Scientist: The target is a SelT/SelW/SelH family protein from Anaerolineaceae: MINKLSIEYCVPCQFEKSATDLAAILQDQFGLPKDAITLIPSKKIGTFEVMVNDELIYSKQKSGRLPQPDEIINLILLQKKDRGNG

The starting antibody Fv, numbered sequentially along each chain, is: VH: EVKLEESGGGLVQPGGSMKLSCVASGFTFSIYYMNWVRQSPEKGLEWVAEISTKAAGGGTHYAESVKGRFTISRDDSKSSVYLQMNNLRPEDTGIYYCTRLRYMGFDYWGQGTLVTVSA VL: DIVLTQSPASLAVSLGQRATISCRASESVSLYGVSLMNWFQQKPGQPPKLLIYSASKLASGVPARFSGSGSGTDFSLNIHPMEEDDIAMYFCQQNAYTPTTFGGGTKLEIK

This is the structural model for those sequences.
């Protein structure tokens, strides 16, 4: 079960729309309550980091780019598959 | 247009080794998990190996039947995935496909490369 | 390992009629409420082609006459109306458990 999801995003980079759009997509895809998703505004330049249940799913620091939403959905499901069902 | 092209198959004796290559084009290779799947008349479609992305930690998983004998690897700078196959057995015979994982499914497949393990 | 049992093994359907192919999983194939059952078409000499993902979602470029349904352990692929281009083998695949596994296939022909 997804209990918490956070998106940390760079405010000076103007990543807020990317973060809110992603949050809406993930909320709809997984049927999440509003309080399961936390948007974390950050002054750290270039930041866009996605965590699910205290695990790092996606890091712009590692990838060098903003994520596509279906990429994040795939990573969430793969993490669950690798840890719980397989 | 998305393309996956396998190469490196052929005839090999039991106990031999072979390395398959798959070159990708038309998409951002580095963000997708890649897989090898094989097909034979007696076993049908059989998953062989999976490699995650660098961002996800580079983890690998193998079918039990190939564990310890096969190694999957990737080179994102060449948009390529590889399968090193050692100590080959006749039951490893089949068409080997490389495939891209998207939507938790294999949305693009190469044309396949035939591996025949026979004395 | 999750066993996928397809039925029937072979099916002949008249042009314009409905073809229904079933896939039963030995355990529920769901992660986070998403049914991870996929369907593939394979014609002779070609690799498999993804038709349906997540039980019911149509892959890009696949005609709307293909549809998928089901959840838990019981899944179906429907083709309506049947066309000559649909003569092929069809496979289901689950990707909720490692190893990902495939069904044995269903041969679809024109009656």
């Amino acid at each position: 079960m997804i209990n918490k999801l956070s998106i940390e995003y760079c405010v000076p980079c103007q990543f807020e729309k990317s973060a809110t759009d992603l949050a809406a997509i993930l909320q709809d895809q997984f049927g999440l309550p509003k309080d399961a998703i936390t948007l974390i505004p950050s002054k750290k330049i270039g930041t866009f980091e996605v965590m699910v249940n205290d695990e790092l799913i996606y890091s712009k620091q590692k990838s060098g780019r903003l994520p596509q939403p279906d990429e994040i959905i795939n990573l969430i499901l793969l993490q669950k598959k690798d840890r719980g069902n397989g | 247009e998305v393309k996956l092209e396998e190469s490196g198959g052929g005839l090999v004796q039991p106990g031999g080794s072979m390395k398959l290559s798959c070159v990708a084009s038309g998409f951002t290779f580095s963000i997708y998990y890649m897989n090898w799947v094989r097909q034979s008349p007696e076993k049908g479609l059989e998953w062989v190996a999976e490699i995650s992305t660098k961002a996800a930690g580079g983890g690998t998983h193998y079918a039990e039947s190939v564990k310890g004998r096969f190694t999957i690897s990737r080179d994102d700078s060449k948009s390529s995935v590889y399968l090193q196959m050692n100590n080959l057995r006749p039951e490893d015979t089949g068409i080997y496909y490389c495939t891209r994982l998207r939507y938790m499914g294999f949305d693009y497949w190469g044309q396949g490369t035939l591996v025949t393990v026979s004395a | 390992d999750i066993v996928l049992t397809q039925s029937p093994a072979s099916l002949a359907v008249s042009l314009g009629q409905r073809a229904t192919i079933s896939c039963r999983a030995s355990e529920s194939v769901s992660l986070y409420g998403v049914s991870l059952m996929n369907w593939f078409q394979q014609k002779p000499g070609q690799p498999p082609k993804l038709l349906i993902y997540s039980a019911s979602k149509l892959a890009s470029g696949v005609p709307a006459r293909f549809s998928g349904s089901g959840s838990g352990t019981d899944f179906s692929l429907n083709i309506h109306p049947m066309e000559e281009d649909d003569i092929a083998m069809y496979f289901c695949q689950q990707n909720a458990y490692t190893p990902t596994t495939f069904g044995g296939g269903t041969k679809l022909e024109i009656k």

Colleague: All structures and outcomes here are computed predictions, not measurements.

Scientist: What does heavy I31E + heavy Y103T do?

Colleague: It is predicted to be tolerated, so the starting design remains the current lead. Heavy position 31 gains a salt bridge to target R65 but stops packing against target E71. Heavy position 103 exchanges packing on target D70 for a backbone hydrogen bond to target N74. Gains and losses may cancel.

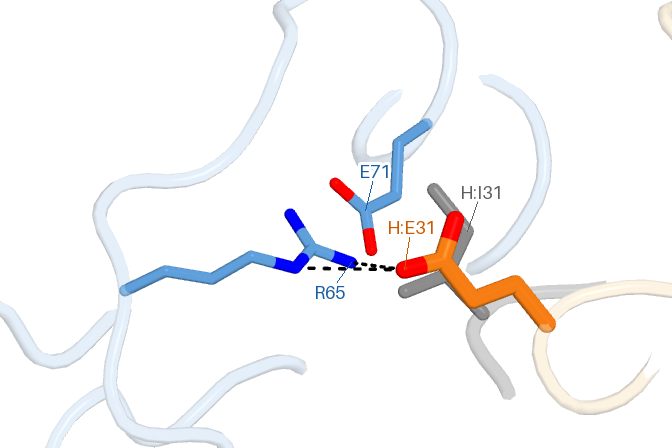
Heavy I31E beside target R65 and E71, with the old side chain gray, the new one orange and target residues blue. Here and below, any dashes link polar atoms that lie close in one sampled model; only those that persist from model to model count as bonds in the text.

Scientist: And heavy L101M + light V34R?

Colleague: Predicted binding is much weaker. Heavy L101 and light V34 rest against target L78 and L77, respectively, and the mutant cannot be placed reliably. A charge beside those leucines could be costly, but either mutation may be responsible.

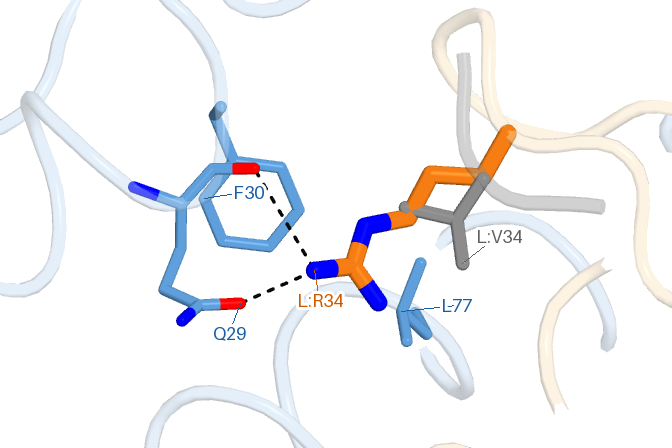
Light V34R with target Q29, F30 and L77.

Scientist: What about light N95A?

Colleague: It is predicted to be severely damaging. The asparagine hydrogen-bonds to target K81, which alanine's side chain cannot do. No dependable binding arrangement emerges, suggesting that this bond helps anchor the antibody.

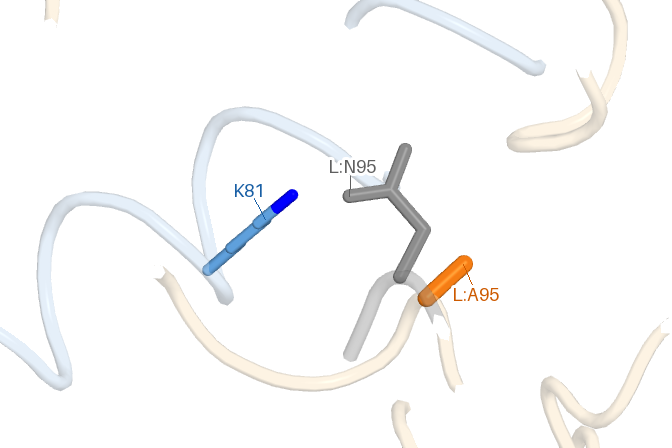
Light N95A with target K81.

Scientist: How does light Y97S fare?

Colleague: It comes out ahead in the prediction and becomes the current lead. Tyrosine packs against target N85, whereas serine only grazes target K81. Light S30 and L31 also let go of target N85, and light L31 of target L77. These losses don't explain the gain.

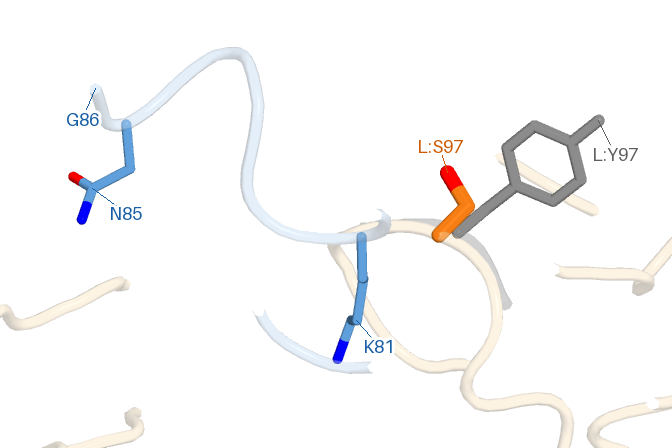
Light Y97S with target K81, N85 and G86.

Scientist: On that background, heavy A55T + light L31Y?

Colleague: The mutant falls far behind in the prediction. Heavy position 55 stays peripheral. At light position 31, tyrosine reaches target L77 and hydrogen-bonds to the backbone of target K80, but gives up leucine's packing on target K81. Despite new bonds to target D70, heavy M104 loses its backbone bond to target N74, and light Y32 leaves target F30. The larger ring may unsettle its neighbours, though its effect isn't isolated.

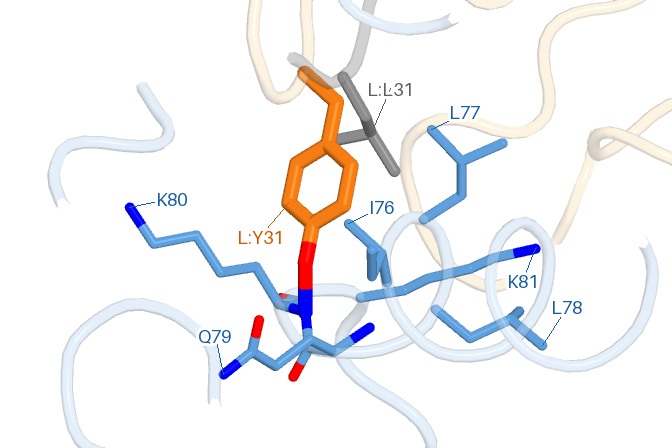
Light L31Y with target residues I76 through K81.

Scientist: What happens with heavy M104A + light N95Y?

Colleague: The pair is predicted to impair binding greatly. Alanine removes the side chain lying against target L77 and L78, while tyrosine replaces the amide bonded to target K81. The resulting complex is too uncertain to interpret, and either change could matter.

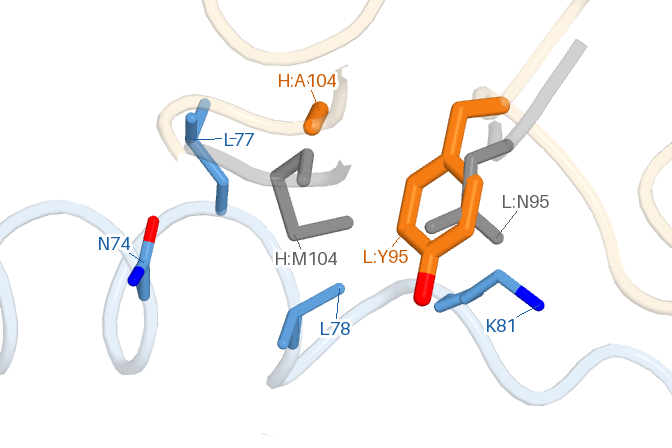
Heavy M104A + light N95Y with target N74, L77, L78 and K81.

Scientist: And light N95Q?

Colleague: Predicted binding is far weaker. Glutamine keeps the amide but is one carbon longer; it loses the bond to target K81 and merely brushes target L78. The antibody shifts, and heavy M104 loses its hold on target N74, L77 and L78. The amide's exact reach seems to matter.

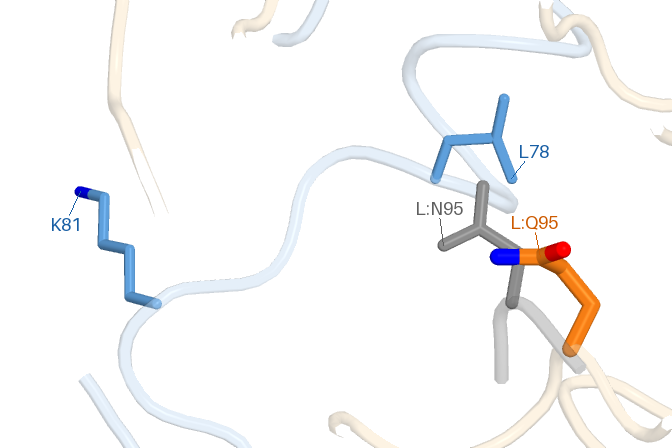
Light N95Q with target L78 and K81.

Scientist: What about light N95Y alone?

Colleague: It is predicted to be highly damaging, even with heavy M104 intact. The asparagine that bonds to target K81 is gone, and no reliable complex emerges. Smaller, longer and aromatic replacements all suffer, which suggests a need for asparagine's size and polarity together.

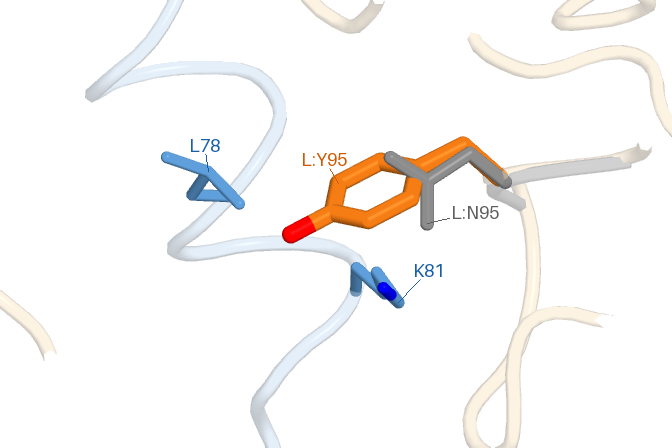
Light N95Y laid onto the earlier design's pose, with target L78 and K81.

Scientist: How about heavy R102Q + light L36T?

Colleague: It comes out behind in the prediction. Heavy R102's salt bridge to target D70 gives way to hydrogen bonds with target D70 and N74. Light position 36 loses a faint contact with target L77, and heavy M104 its backbone bond to target N74. Neutral bonds may not replace the charge pair, but the two mutations aren't separated.

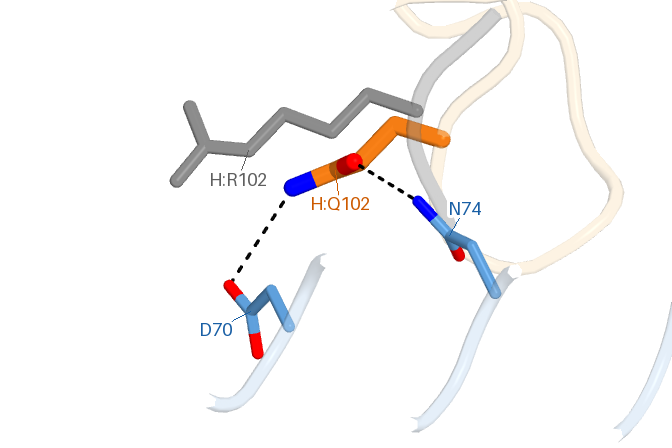
Heavy R102Q with target D70 and N74.

Scientist: What does heavy Y103I + light T98R do?

Colleague: Predicted binding is stronger, and both join light Y97S in the current lead. Heavy I103 keeps the backbone bond to target N74 and adds packing against target D70 and I73. Where light T98 hardly reaches target K81 and D82, arginine lies along the lysine and forms a salt bridge with the aspartate, which may offset having like charges close together. Heavy L101 also gains a backbone bond to target N74. Neither mutation can take sole credit.

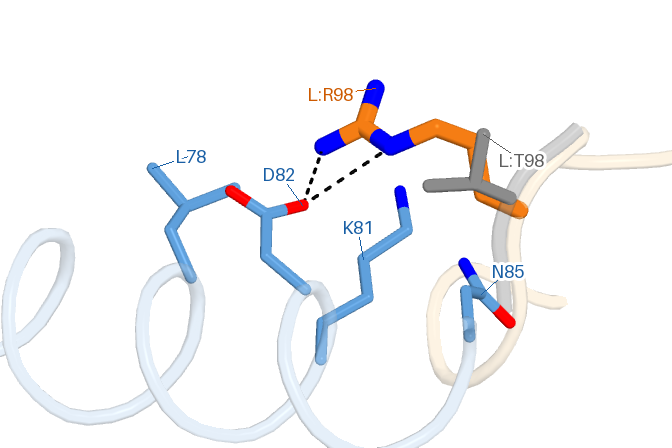
Light T98R with target L78, K81, D82 and N85.

Scientist: From there, light L31A?

Colleague: It is predicted to impair binding. Leucine spans target L77, K80 and K81, while alanine reaches only target K80. Lysines have long hydrocarbon stems, so this patch probably rewards a larger aliphatic side chain.

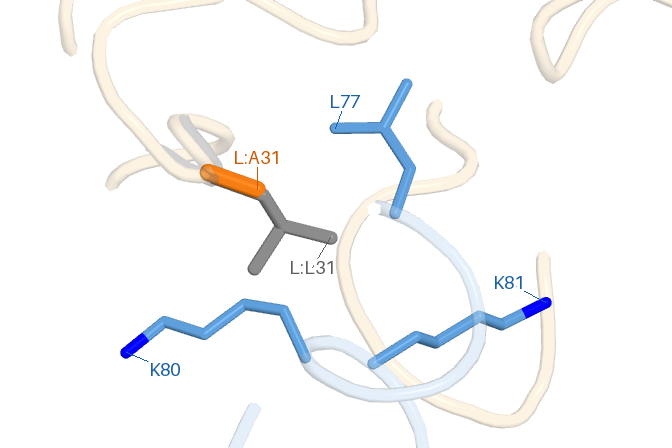
Light L31A with target L77, K80 and K81.

Scientist: And heavy Y33F?

Colleague: Predicted binding is about the same, so the current lead keeps tyrosine. Both rings sit against target L75 and L78, suggesting that the hydroxyl contributes little.

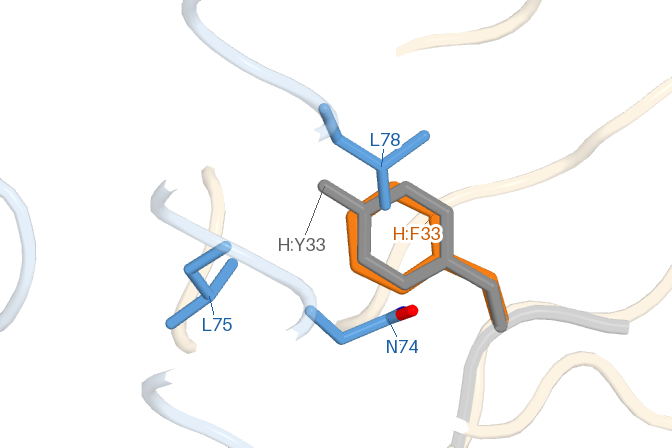
Heavy Y33F with target N74, L75 and L78.

Scientist: What about heavy I31G + light R98I?

Colleague: This mutant is predicted to be damaging. Glycine gives up heavy I31's packing against target R65, Q68 and E71. Light I98 contacts target K81, D82 and N85, with a backbone bond to the last, but cannot keep the salt bridge. Either loss could outweigh the new contacts.

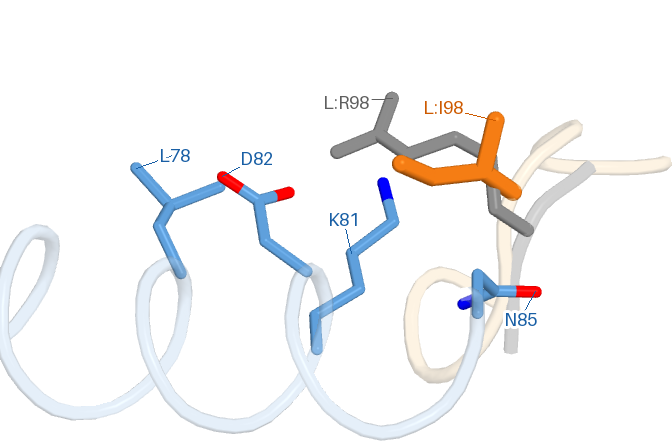
Light R98I with target L78, K81, D82 and N85.

Scientist: How does heavy R102N + light V34F fare?

Colleague: It comes out far behind in the prediction. Asparagine lacks the charge that pairs with target D70, and phenylalanine adds bulk where valine now meets target F30. Lost attraction and crowding are both plausible, but there is no trustworthy mutant structure to distinguish them.

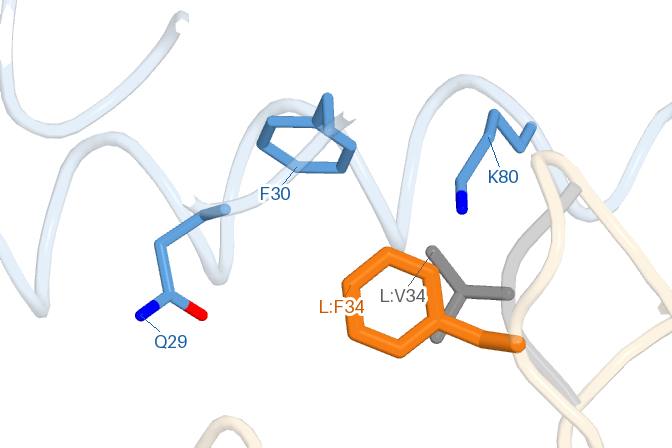
Light V34F with target Q29, F30 and K80.

Scientist: And heavy E50L?

Colleague: Predicted binding is much weaker. Glutamate only skims target L78, and leucine makes no consistent target contact, so the contacts don't explain it. Perhaps the glutamate supports the antibody's own loops.

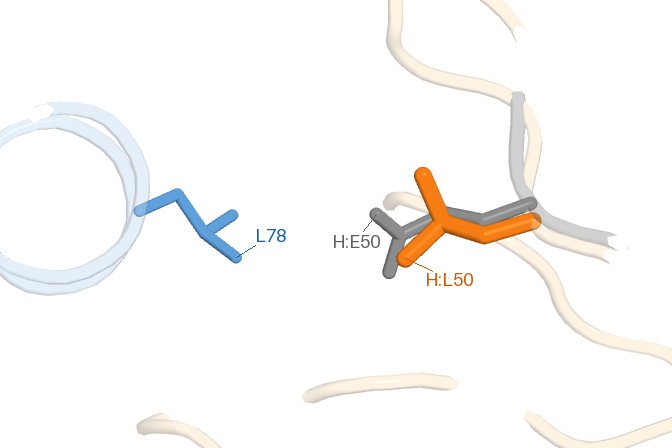
Heavy E50L with target L78.

Scientist: What happens with heavy L101H?

Colleague: It is predicted to impair binding severely. Leucine nestles against target L78 while its backbone bonds to target N74; with histidine, the antibody's placement is uncertain. A flat, polar ring probably suits this hydrophobic spot poorly.

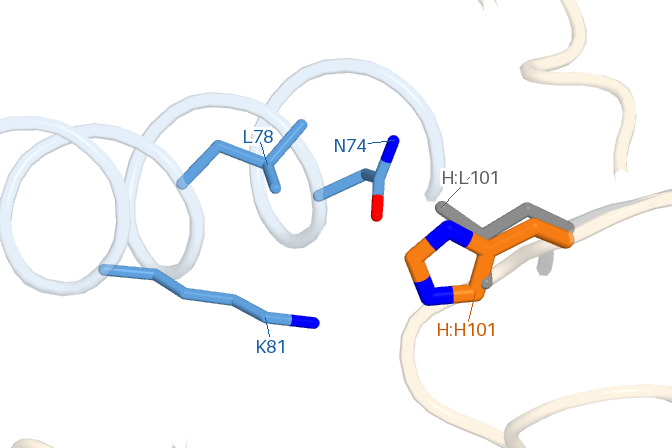
Heavy L101H with target N74, L78 and K81.

Scientist: What about light A96G?

Colleague: It is predicted to be tolerated, and the current lead stays. Both residues make only glancing contact with target K81, so the methyl group appears dispensable.

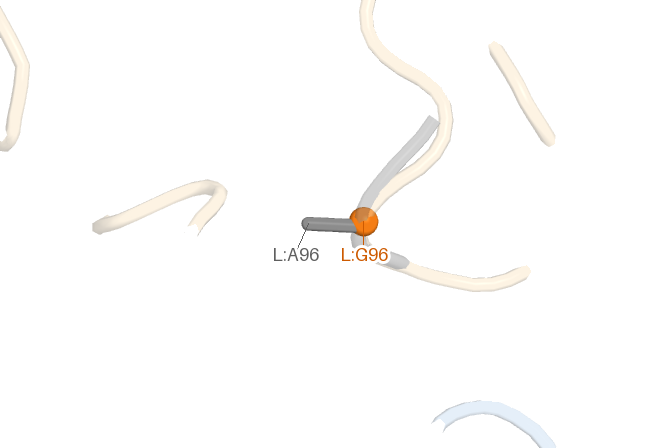
Light A96G, with no target residue close enough to be drawn.

Scientist: Which design is best overall?

Colleague: Heavy Y103I + light Y97S + light T98R. Its predicted binding is stronger than the starting design's, with moderate confidence in the modelled interface. Its sequence is: VH: EVKLEESGGGLVQPGGSMKLSCVASGFTFSIYYMNWVRQSPEKGLEWVAEISTKAAGGGTHYAESVKGRFTISRDDSKSSVYLQMNNLRPEDTGIYYCTRLRIMGFDYWGQGTLVTVSA VL: DIVLTQSPASLAVSLGQRATISCRASESVSLYGVSLMNWFQQKPGQPPKLLIYSASKLASGVPARFSGSGSGTDFSLNIHPMEEDDIAMYFCQQNASRPTTFGGGTKLEIK

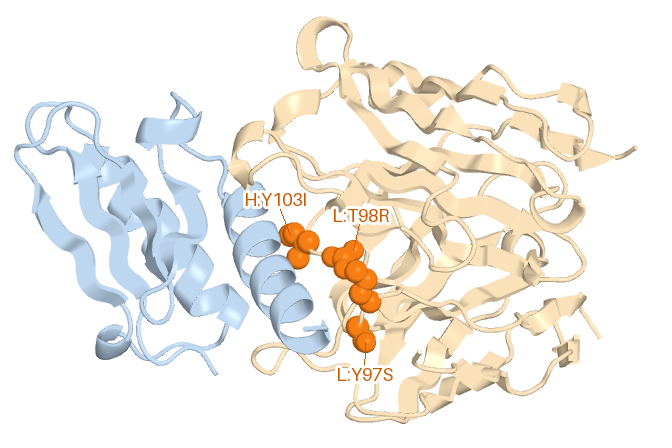
The whole final complex, target pale blue and binder pale orange, with side chains that differ from the start as orange spheres.

Scientist: So what does this target want from a binder?

Colleague: The predictions favor hydrophobic cover along the target helix from I73 to L78. That comes from heavy L101, I103 and M104, an aromatic ring at heavy position 33, and light L31 and L36. The backbones of heavy L101, I103 and M104 also hydrogen-bond to target N74, while light Y32 and V34 extend the packing to target F30.

Around that core, they favor polar partners: heavy R102 for target D70, light R98 for target D82, and especially light N95 for target K81. Support for the arginines, and for heavy I103 and M104, comes only from paired mutations. Serine is preferred to tyrosine at light position 97.

They argue against replacing light N95, shrinking light L31 or putting histidine at heavy position 101. They also disfavor heavy E50L, so a residue that scarcely meets the target is not necessarily free to change.